Designing a nanobody against a bacterial formyl transferase domain

The nanobody covers a patch where strands of the target run alongside a helix, with a short loop at one edge. The surface mixes hydrophobic side chains with polar and acidic ones. The target is a bacterial formyl transferase N-terminal domain-containing protein. All structures and binding effects here are computed rather than measured, and may be mistaken.

Target sequence: MGLALNLHPALPTIPGIGHDVIPILEQHAEVGATLHEIVEKVDSGMIFHVETLPVPSGASRSWTRQVTQSLCLQMLEWSAQIIRQAPSVREAREALKRAGNGAGQQWGNLRRTRRQIANLVEETKRCDPASPIMQ

Starting nanobody: QVQLVETGGGLVQAGGSLRLSCATSGFTFSTYTMGWYRQAPGKERELVASIITLGLAIYADSVKGRFTISRDNAKNTISLEMNSLKPDDTAVYYCNILGGDPRLGGNWGQGTQVTVSS

A model of the two together, with the target as the first chain:
Amino acid sequence: MGLALNLHPALPTIPGIGHDVIPILEQHAEVGATLHEIVEKVDSGMIFHVETLPVPSGASRSWTRQVTQSLCLQMLEWSAQIIRQAPSVREAREALKRAGNGAGQQWGNLRRTRRQIANLVEETKRCDPASPIMQ
Amino acid sequence: QVQLVETGGGLVQAGGSLRLSCATSGFTFSTYTMGWYRQAPGKERELVASIITLGLAIYADSVKGRFTISRDNAKNTISLEMNSLKPDDTAVYYCNILGGDPRLGGNWGQGTQVTVSS
């Protein structure tokens, strides 16, 4: 088996979609990005590393997307550097495990459907059109 | 209280070098991606370099190859070594956690002025 990696533009507490909406609506203190192994279940594979940022007051959906994508770019470059130096897939996986902070990280339990996210956005548009998620 | 104190700026001729330093306190430095920003008169504050907790750095195209960001998690500091300075590098330089925006509030230091004369 080869090594299949994904950059999830959120903390592991938000597996799946809604990563640019949920932190704002639920007033999370932090956002981030997660480097993990791809397995059959979405966002459930081994976590290699998480980068974290605090959420400033008034942070928008656009801000969240921009900063988490920036973290993903840096983490992709970091992982590529590790992989290029490893003599095998097994050693690449071990090097990522050793270098990252993934051992202390766990996936959250709640995954939202596309319909659930769309409903949250439409409800917010109707009830709070000034919400930072409209930006 | 988050505090960010930038030092090391000054007046230098084109082609010269400077090393900026940023002392931080009031937050868990080792958990966050950090950056150096700059703001020239009449321009918006822009990110020039960022460094993740694991030490990997990314640079703006305008400074790539000339500037080097580094961090010391034991001392809660970041540094910016600037070489081959150009007049266009003249600005006030600030450090912060990545994603900071003066318009969103948050904590910013006073910055350190870098002036590059031709």

Residues are numbered sequentially along each chain, without an antibody numbering scheme. Each mutant is compared with the working design, the best one so far, which is initially the starting nanobody.

Problem. Ser50, in the nanobody's CDR2 loop, hydrogen bonds to Gln74 on the target helix. What happens if we change Ser50 to Leu?

Solution. The predicted effect is strongly negative, and we keep serine. The mutant has no reliable modelled pose. Leucine lacks the hydroxyl and needs more room, so it probably crowds a polar spot that suits a small residue.

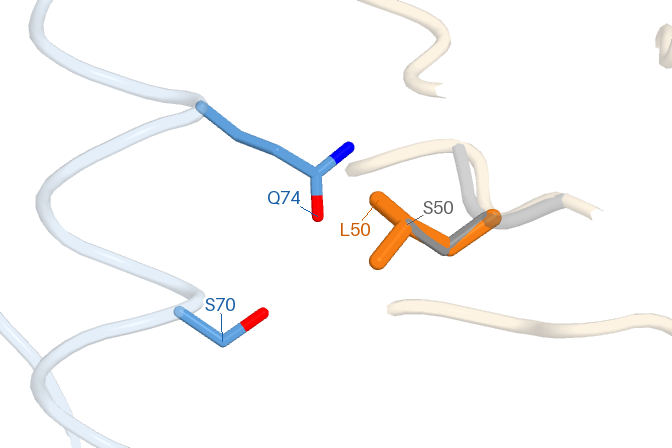
Ser50 to Leu, overlaid on the earlier pose near target Ser70 and Gln74, with the old side chain gray, the new one orange and target residues blue. Dashes in these pictures mark polar contacts in a single prediction; the discussion ignores those that don't recur across predictions.

Problem. In CDR3, Ile97 rests against the target's Pro54. How does Ile97 to Glu fare?

Solution. It is expected to help, and Glu97 enters the working design. Glutamate still lies against Pro54, while the neighboring binder residue Leu98 now also reaches target Leu71. A small adjustment of the loop may be responsible, though no new salt bridge appears and the contacts leave the role of the charge unexplained.

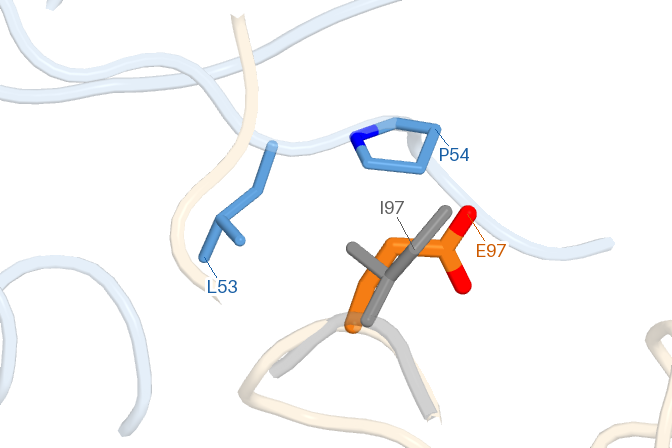
Ile97 to Glu, with target Leu53 and Pro54.

Problem. Ile51 of CDR2 only grazes the target's Gln74. What follows from changing Ile51 to Tyr?

Solution. This change is expected to hurt badly, so isoleucine stays. The complex cannot be modelled with confidence. In nanobodies this side chain usually points inward, and a bulky ring there could distort CDR2, whose other residues do touch the target.

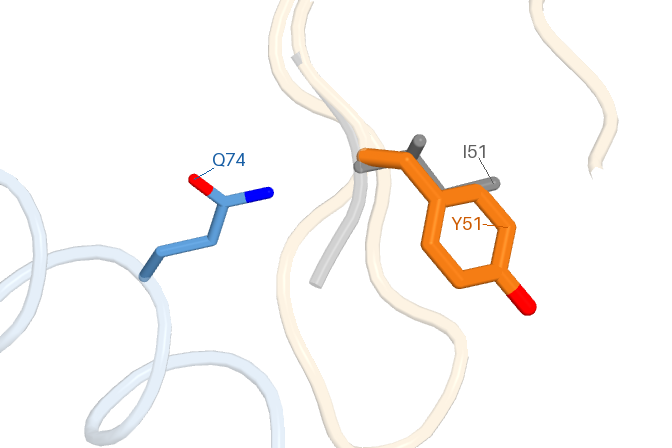
Ile51 to Tyr, overlaid on the earlier pose beside target Gln74.

Problem. The binder's Leu54, also in CDR2, sits against His49 and Trp78 of the target. What do we get from Leu54 to Val?

Solution. The predicted effect is positive, and the working design now carries Val54 along with Glu97. Valine touches the same histidine and tryptophan, so the contacts alone do not account for the gain. Perhaps the shorter side chain fits against these rings with less strain.

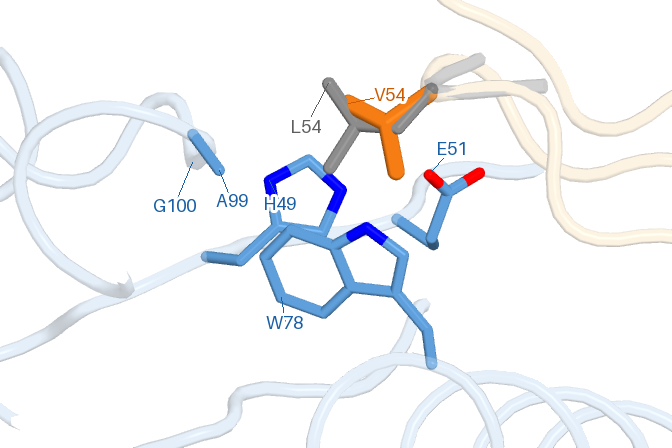
Leu54 to Val, with target His49, Glu51 and Trp78.

Problem. Leu98 in CDR3 lies on a hydrophobic patch formed by target Leu53 and Leu71. How does the design respond to Leu98 to Phe?

Solution. Predicted binding is essentially unchanged, and we retain leucine. The ring keeps the old partners and extends to target Val67 and Ser70, while binder Thr53 gains a hydrogen bond to target His49. There seems to be room for a larger group here, but touching more residues need not make a better design.

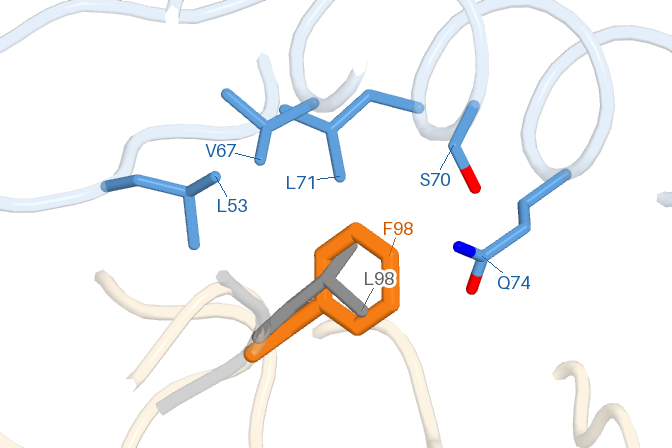
Leu98 to Phe, with target Leu53, Val67, Ser70 and Leu71.

Problem. Tyr32 in CDR1 hydrogen bonds to the target's Glu30 and lies along its Thr52, Leu53 and Pro54. What should we expect of Tyr32 to Lys?

Solution. It is expected to hurt a great deal, and tyrosine remains. No dependable pose emerges. Lysine could in principle pair with Glu30, but its thin, flexible chain is probably a poor substitute for a flat ring lying on the strand.

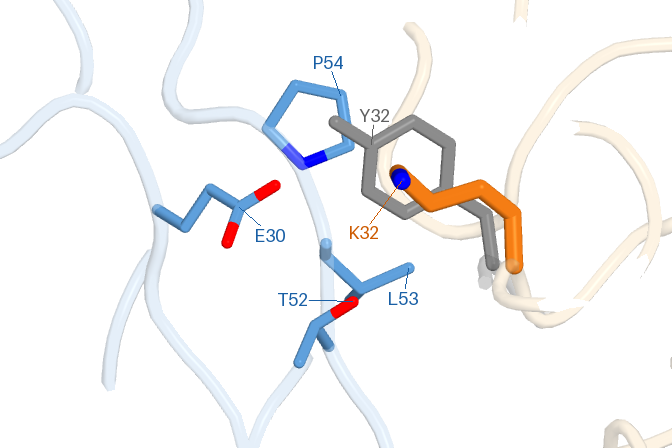
Tyr32 to Lys, with target Glu30, Thr52, Leu53 and Pro54.

Problem. We return to the binder's Val54, which contacts target His49 and Trp78. What does Val54 to Phe do?

Solution. The predicted effect is sharply negative, so Val54 is kept. The mutant cannot be placed on the target with any certainty. With valine ahead of leucine and phenylalanine far behind, the likely lesson is that space here is limited, however appealing aromatic stacking might seem.

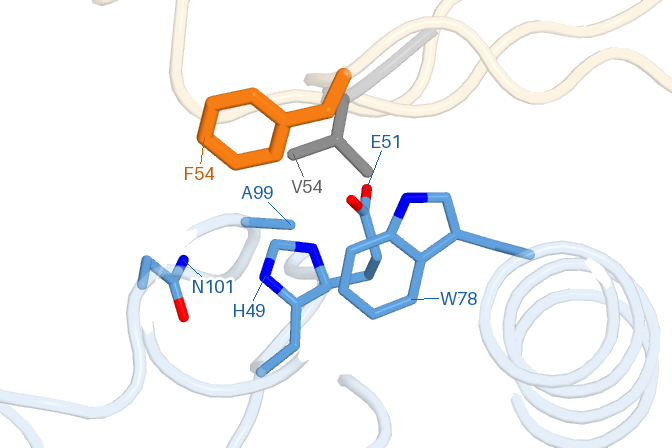
Val54 to Phe, overlaid on the earlier pose near target His49, Glu51 and Trp78.

Problem. Consider the binder's Tyr32 again, bonded to target Glu30 and resting on Thr52 through Pro54. What about Tyr32 to Arg?

Solution. Arginine is expected to hurt severely, and we stay with tyrosine. It forms a salt bridge with Glu30 and still touches Pro54, and binder Ile52 picks up target Met75. Contact with Thr52 and Leu53, however, is lost. Taken with the lysine mutant, this suggests that the ring's coverage of the strand is worth more than an exposed charge pair.

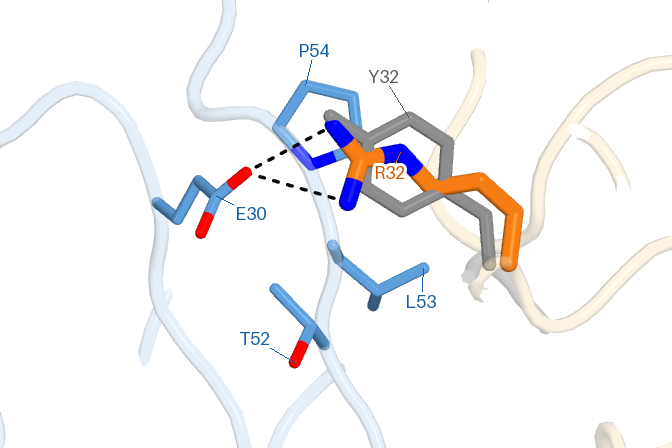
Tyr32 to Arg, with target Glu30, Thr52, Leu53 and Pro54.

Problem. Thr53 in CDR2 nestles against target Glu51 and hydrogen bonds to it through both backbone and side chain. What is the effect of Thr53 to His?

Solution. The prediction is strongly negative, leaving threonine in place. Histidine preserves the hydrogen bonding but loses the close packing against Glu51. Threonine's compact shape may matter as much as its hydroxyl, although this contact difference seems modest for so large a drop.

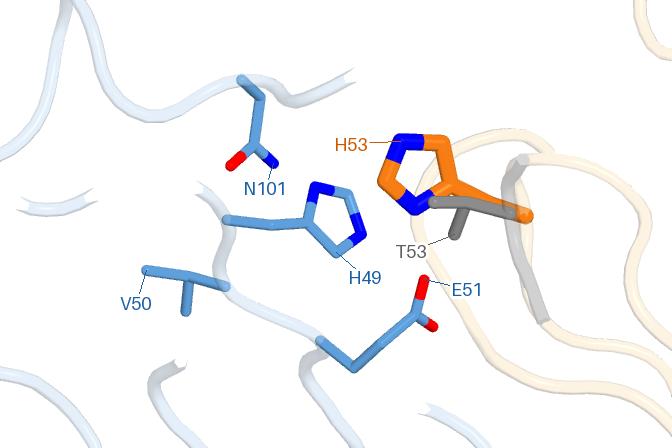
Thr53 to His, with target His49, Val50 and Glu51.

Problem. In the working design, binder Ser50 still hydrogen bonds to target Gln74. Where does Ser50 to Arg take us?

Solution. The predicted effect is heavily negative, and serine stays. Arginine bonds to Gln74 and also to target Ser70, but its surroundings shift. Binder Tyr32 leaves target Leu53, and binder Leu98 leaves both Leu53 and Leu71. New contacts, from binder Thr33 to Leu53 and from Leu98 to target Pro56, apparently do not compensate. As with leucine, size is the likely trouble.

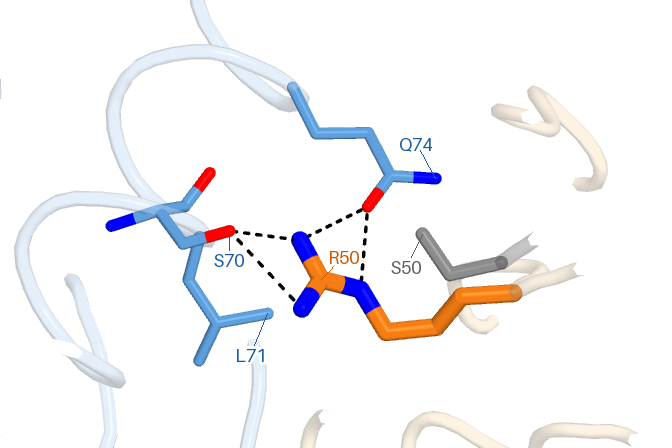
Ser50 to Arg, with target Ser70, Leu71 and Gln74.

Problem. The binder's Leu98 spans target Leu53 and Leu71. How does Leu98 to Val compare?

Solution. Valine is expected to hurt, and is not adopted. It holds on to Leu53 but no longer reaches Leu71, and binder Leu104 loses target Trp63. The same shortening that is favored at binder position 54 seems to leave this patch underfilled.

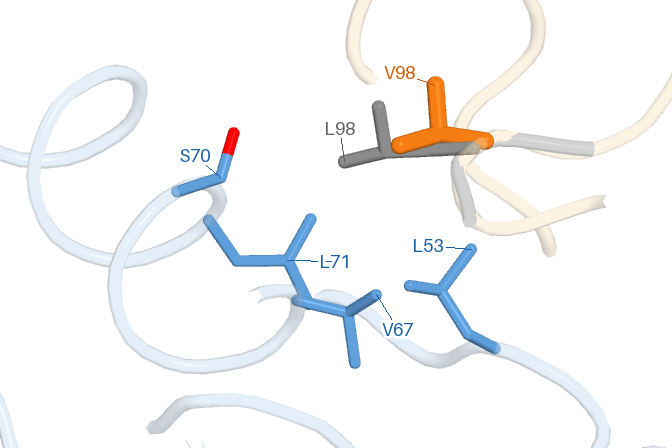
Leu98 to Val, with target Leu53, Val67, Ser70 and Leu71.

Problem. Further along CDR3, Leu104 leans on the target's Pro56 and Trp63. What comes of Leu104 to Asp?

Solution. Here the predicted effect is negative, so we keep leucine. Aspartate makes no lasting contact with the target. A short, charged side chain probably prefers water to the nonpolar faces of proline and tryptophan.

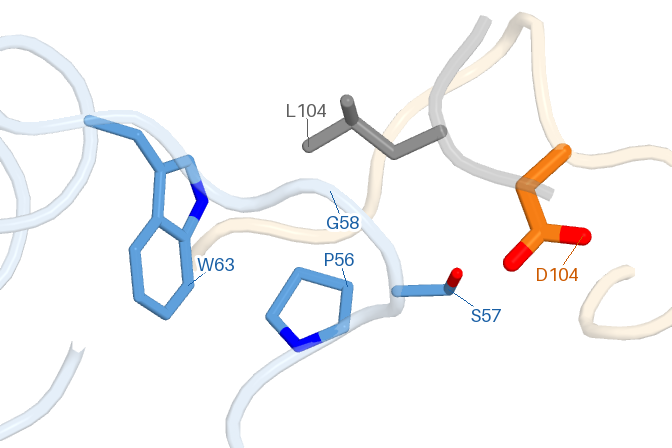
Leu104 to Asp, with target Pro56, Ser57, Gly58 and Trp63.

Problem. Take the binder's Leu98 once more, against target Leu53 and Leu71. What happens with Leu98 to Gly?

Solution. This is expected to hurt greatly, and leucine is retained. Glycine hardly brushes Leu53, and binder Ser50 loses its hydrogen bond to target Gln74. CDR3 finds other contacts, with Leu104 on target Gly58 and Ala59, and a backbone hydrogen bond between Gly105 and target Ser57. These apparently cannot make up for an empty hydrophobic patch and what may be a looser loop.

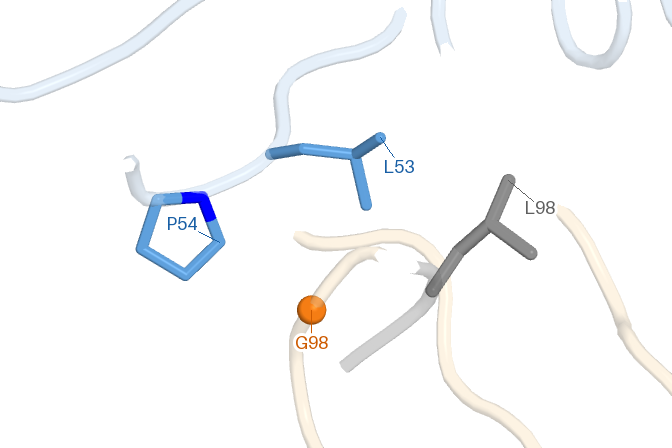
Leu98 to Gly, with the old binder overlaid on the new pose near target Leu53 and Pro54.

Problem. Thr31 in CDR1 touches the target's Thr52. What do we predict for Thr31 to Ala?

Solution. The predicted effect is about neutral, and the working design keeps threonine. Alanine only skims Thr52, which suggests that this contact contributes little, in contrast to those of the adjacent binder residue Tyr32.

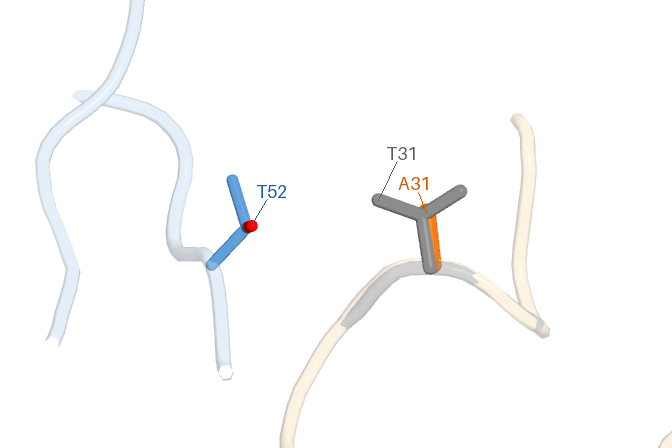
Thr31 to Ala, with target Thr52.

Problem. Gly99 in CDR3 hydrogen bonds through its backbone to target Trp63. How does Gly99 to Leu turn out?

Solution. Leucine is expected to hurt substantially, so glycine remains. The backbone hydrogen bond survives and the new side chain adds no packing, so the contacts do not explain the loss. The loop may need a backbone shape or a close approach that glycine allows most easily.

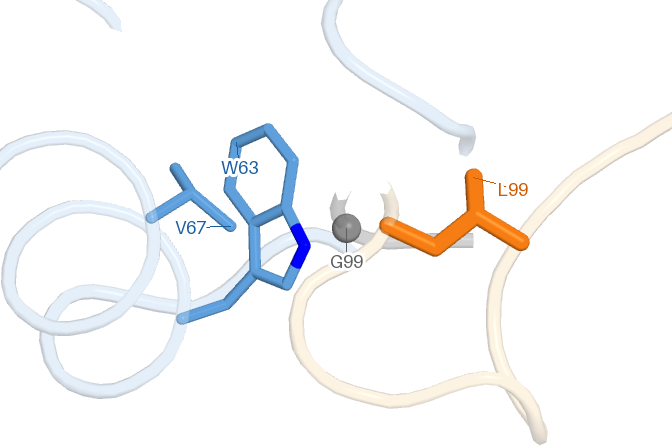
Gly99 to Leu, with target Trp63 and Val67.

Problem. Binder Leu98 remains in contact with target Leu53 and Leu71. What does Leu98 to Met bring?

Solution. It is expected to make little difference, and we keep leucine. Like phenylalanine, methionine reaches target Val67 and Ser70 as well as the old partners, though binder Leu104 loses target Trp63. The position seems to need a hydrophobic side chain long enough to reach Leu71, with no clear reward for going further.

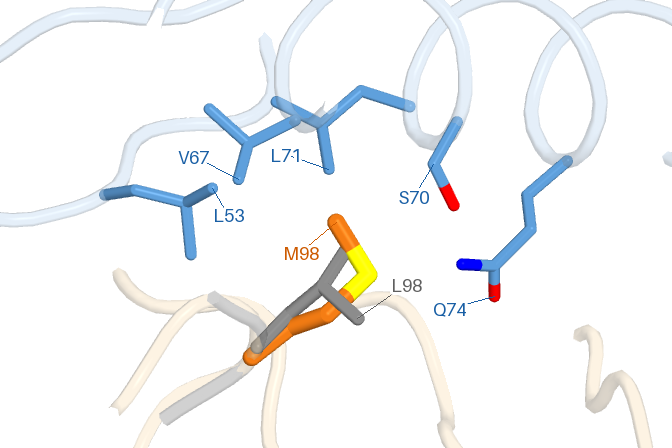
Leu98 to Met, with target Leu53, Val67, Ser70 and Leu71.

The best design overall carries two changes, Ile97 to Glu and Leu54 to Val. It is predicted to bind far better than the starting nanobody, and its interface is modelled with confidence.

Final nanobody: QVQLVETGGGLVQAGGSLRLSCATSGFTFSTYTMGWYRQAPGKERELVASIITVGLAIYADSVKGRFTISRDNAKNTISLEMNSLKPDDTAVYYCNELGGDPRLGGNWGQGTQVTVSS

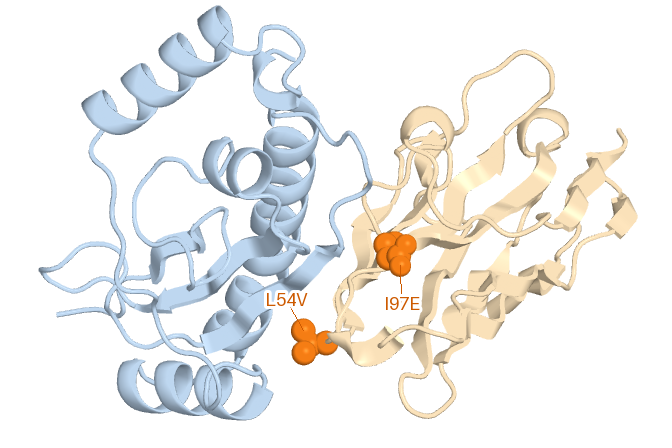
The final complex, with the target pale blue, the binder pale orange, and the changed side chains Val54 and Glu97 as orange spheres.

What does this target want from a binder? Along its strands, the predictions favor a tyrosine at binder position 32, covering target Thr52 through Pro54 and bonding to Glu30, and a compact threonine at 53 against Glu51. Facing the helix, they favor a small polar residue at 50 for Gln74 and a small hydrophobic one at 54 for His49 and Trp78. Binder Thr33, Ile52, Leu56 and Ile58 also line the interface, but their preferences are untested.

In CDR3, the predictions favor glutamate over isoleucine at 97, leucine or a larger hydrophobic residue at 98, glycine at 99, and leucine at 104 against target Pro56 and Trp63. They argue against added bulk at binder positions 50, 51, 53, 54 and 99, against shortening 98, and against trading the packing at 32 or 104 for a charge. On this surface, a side chain that fits appears to count for more than an extra hydrogen bond or salt bridge.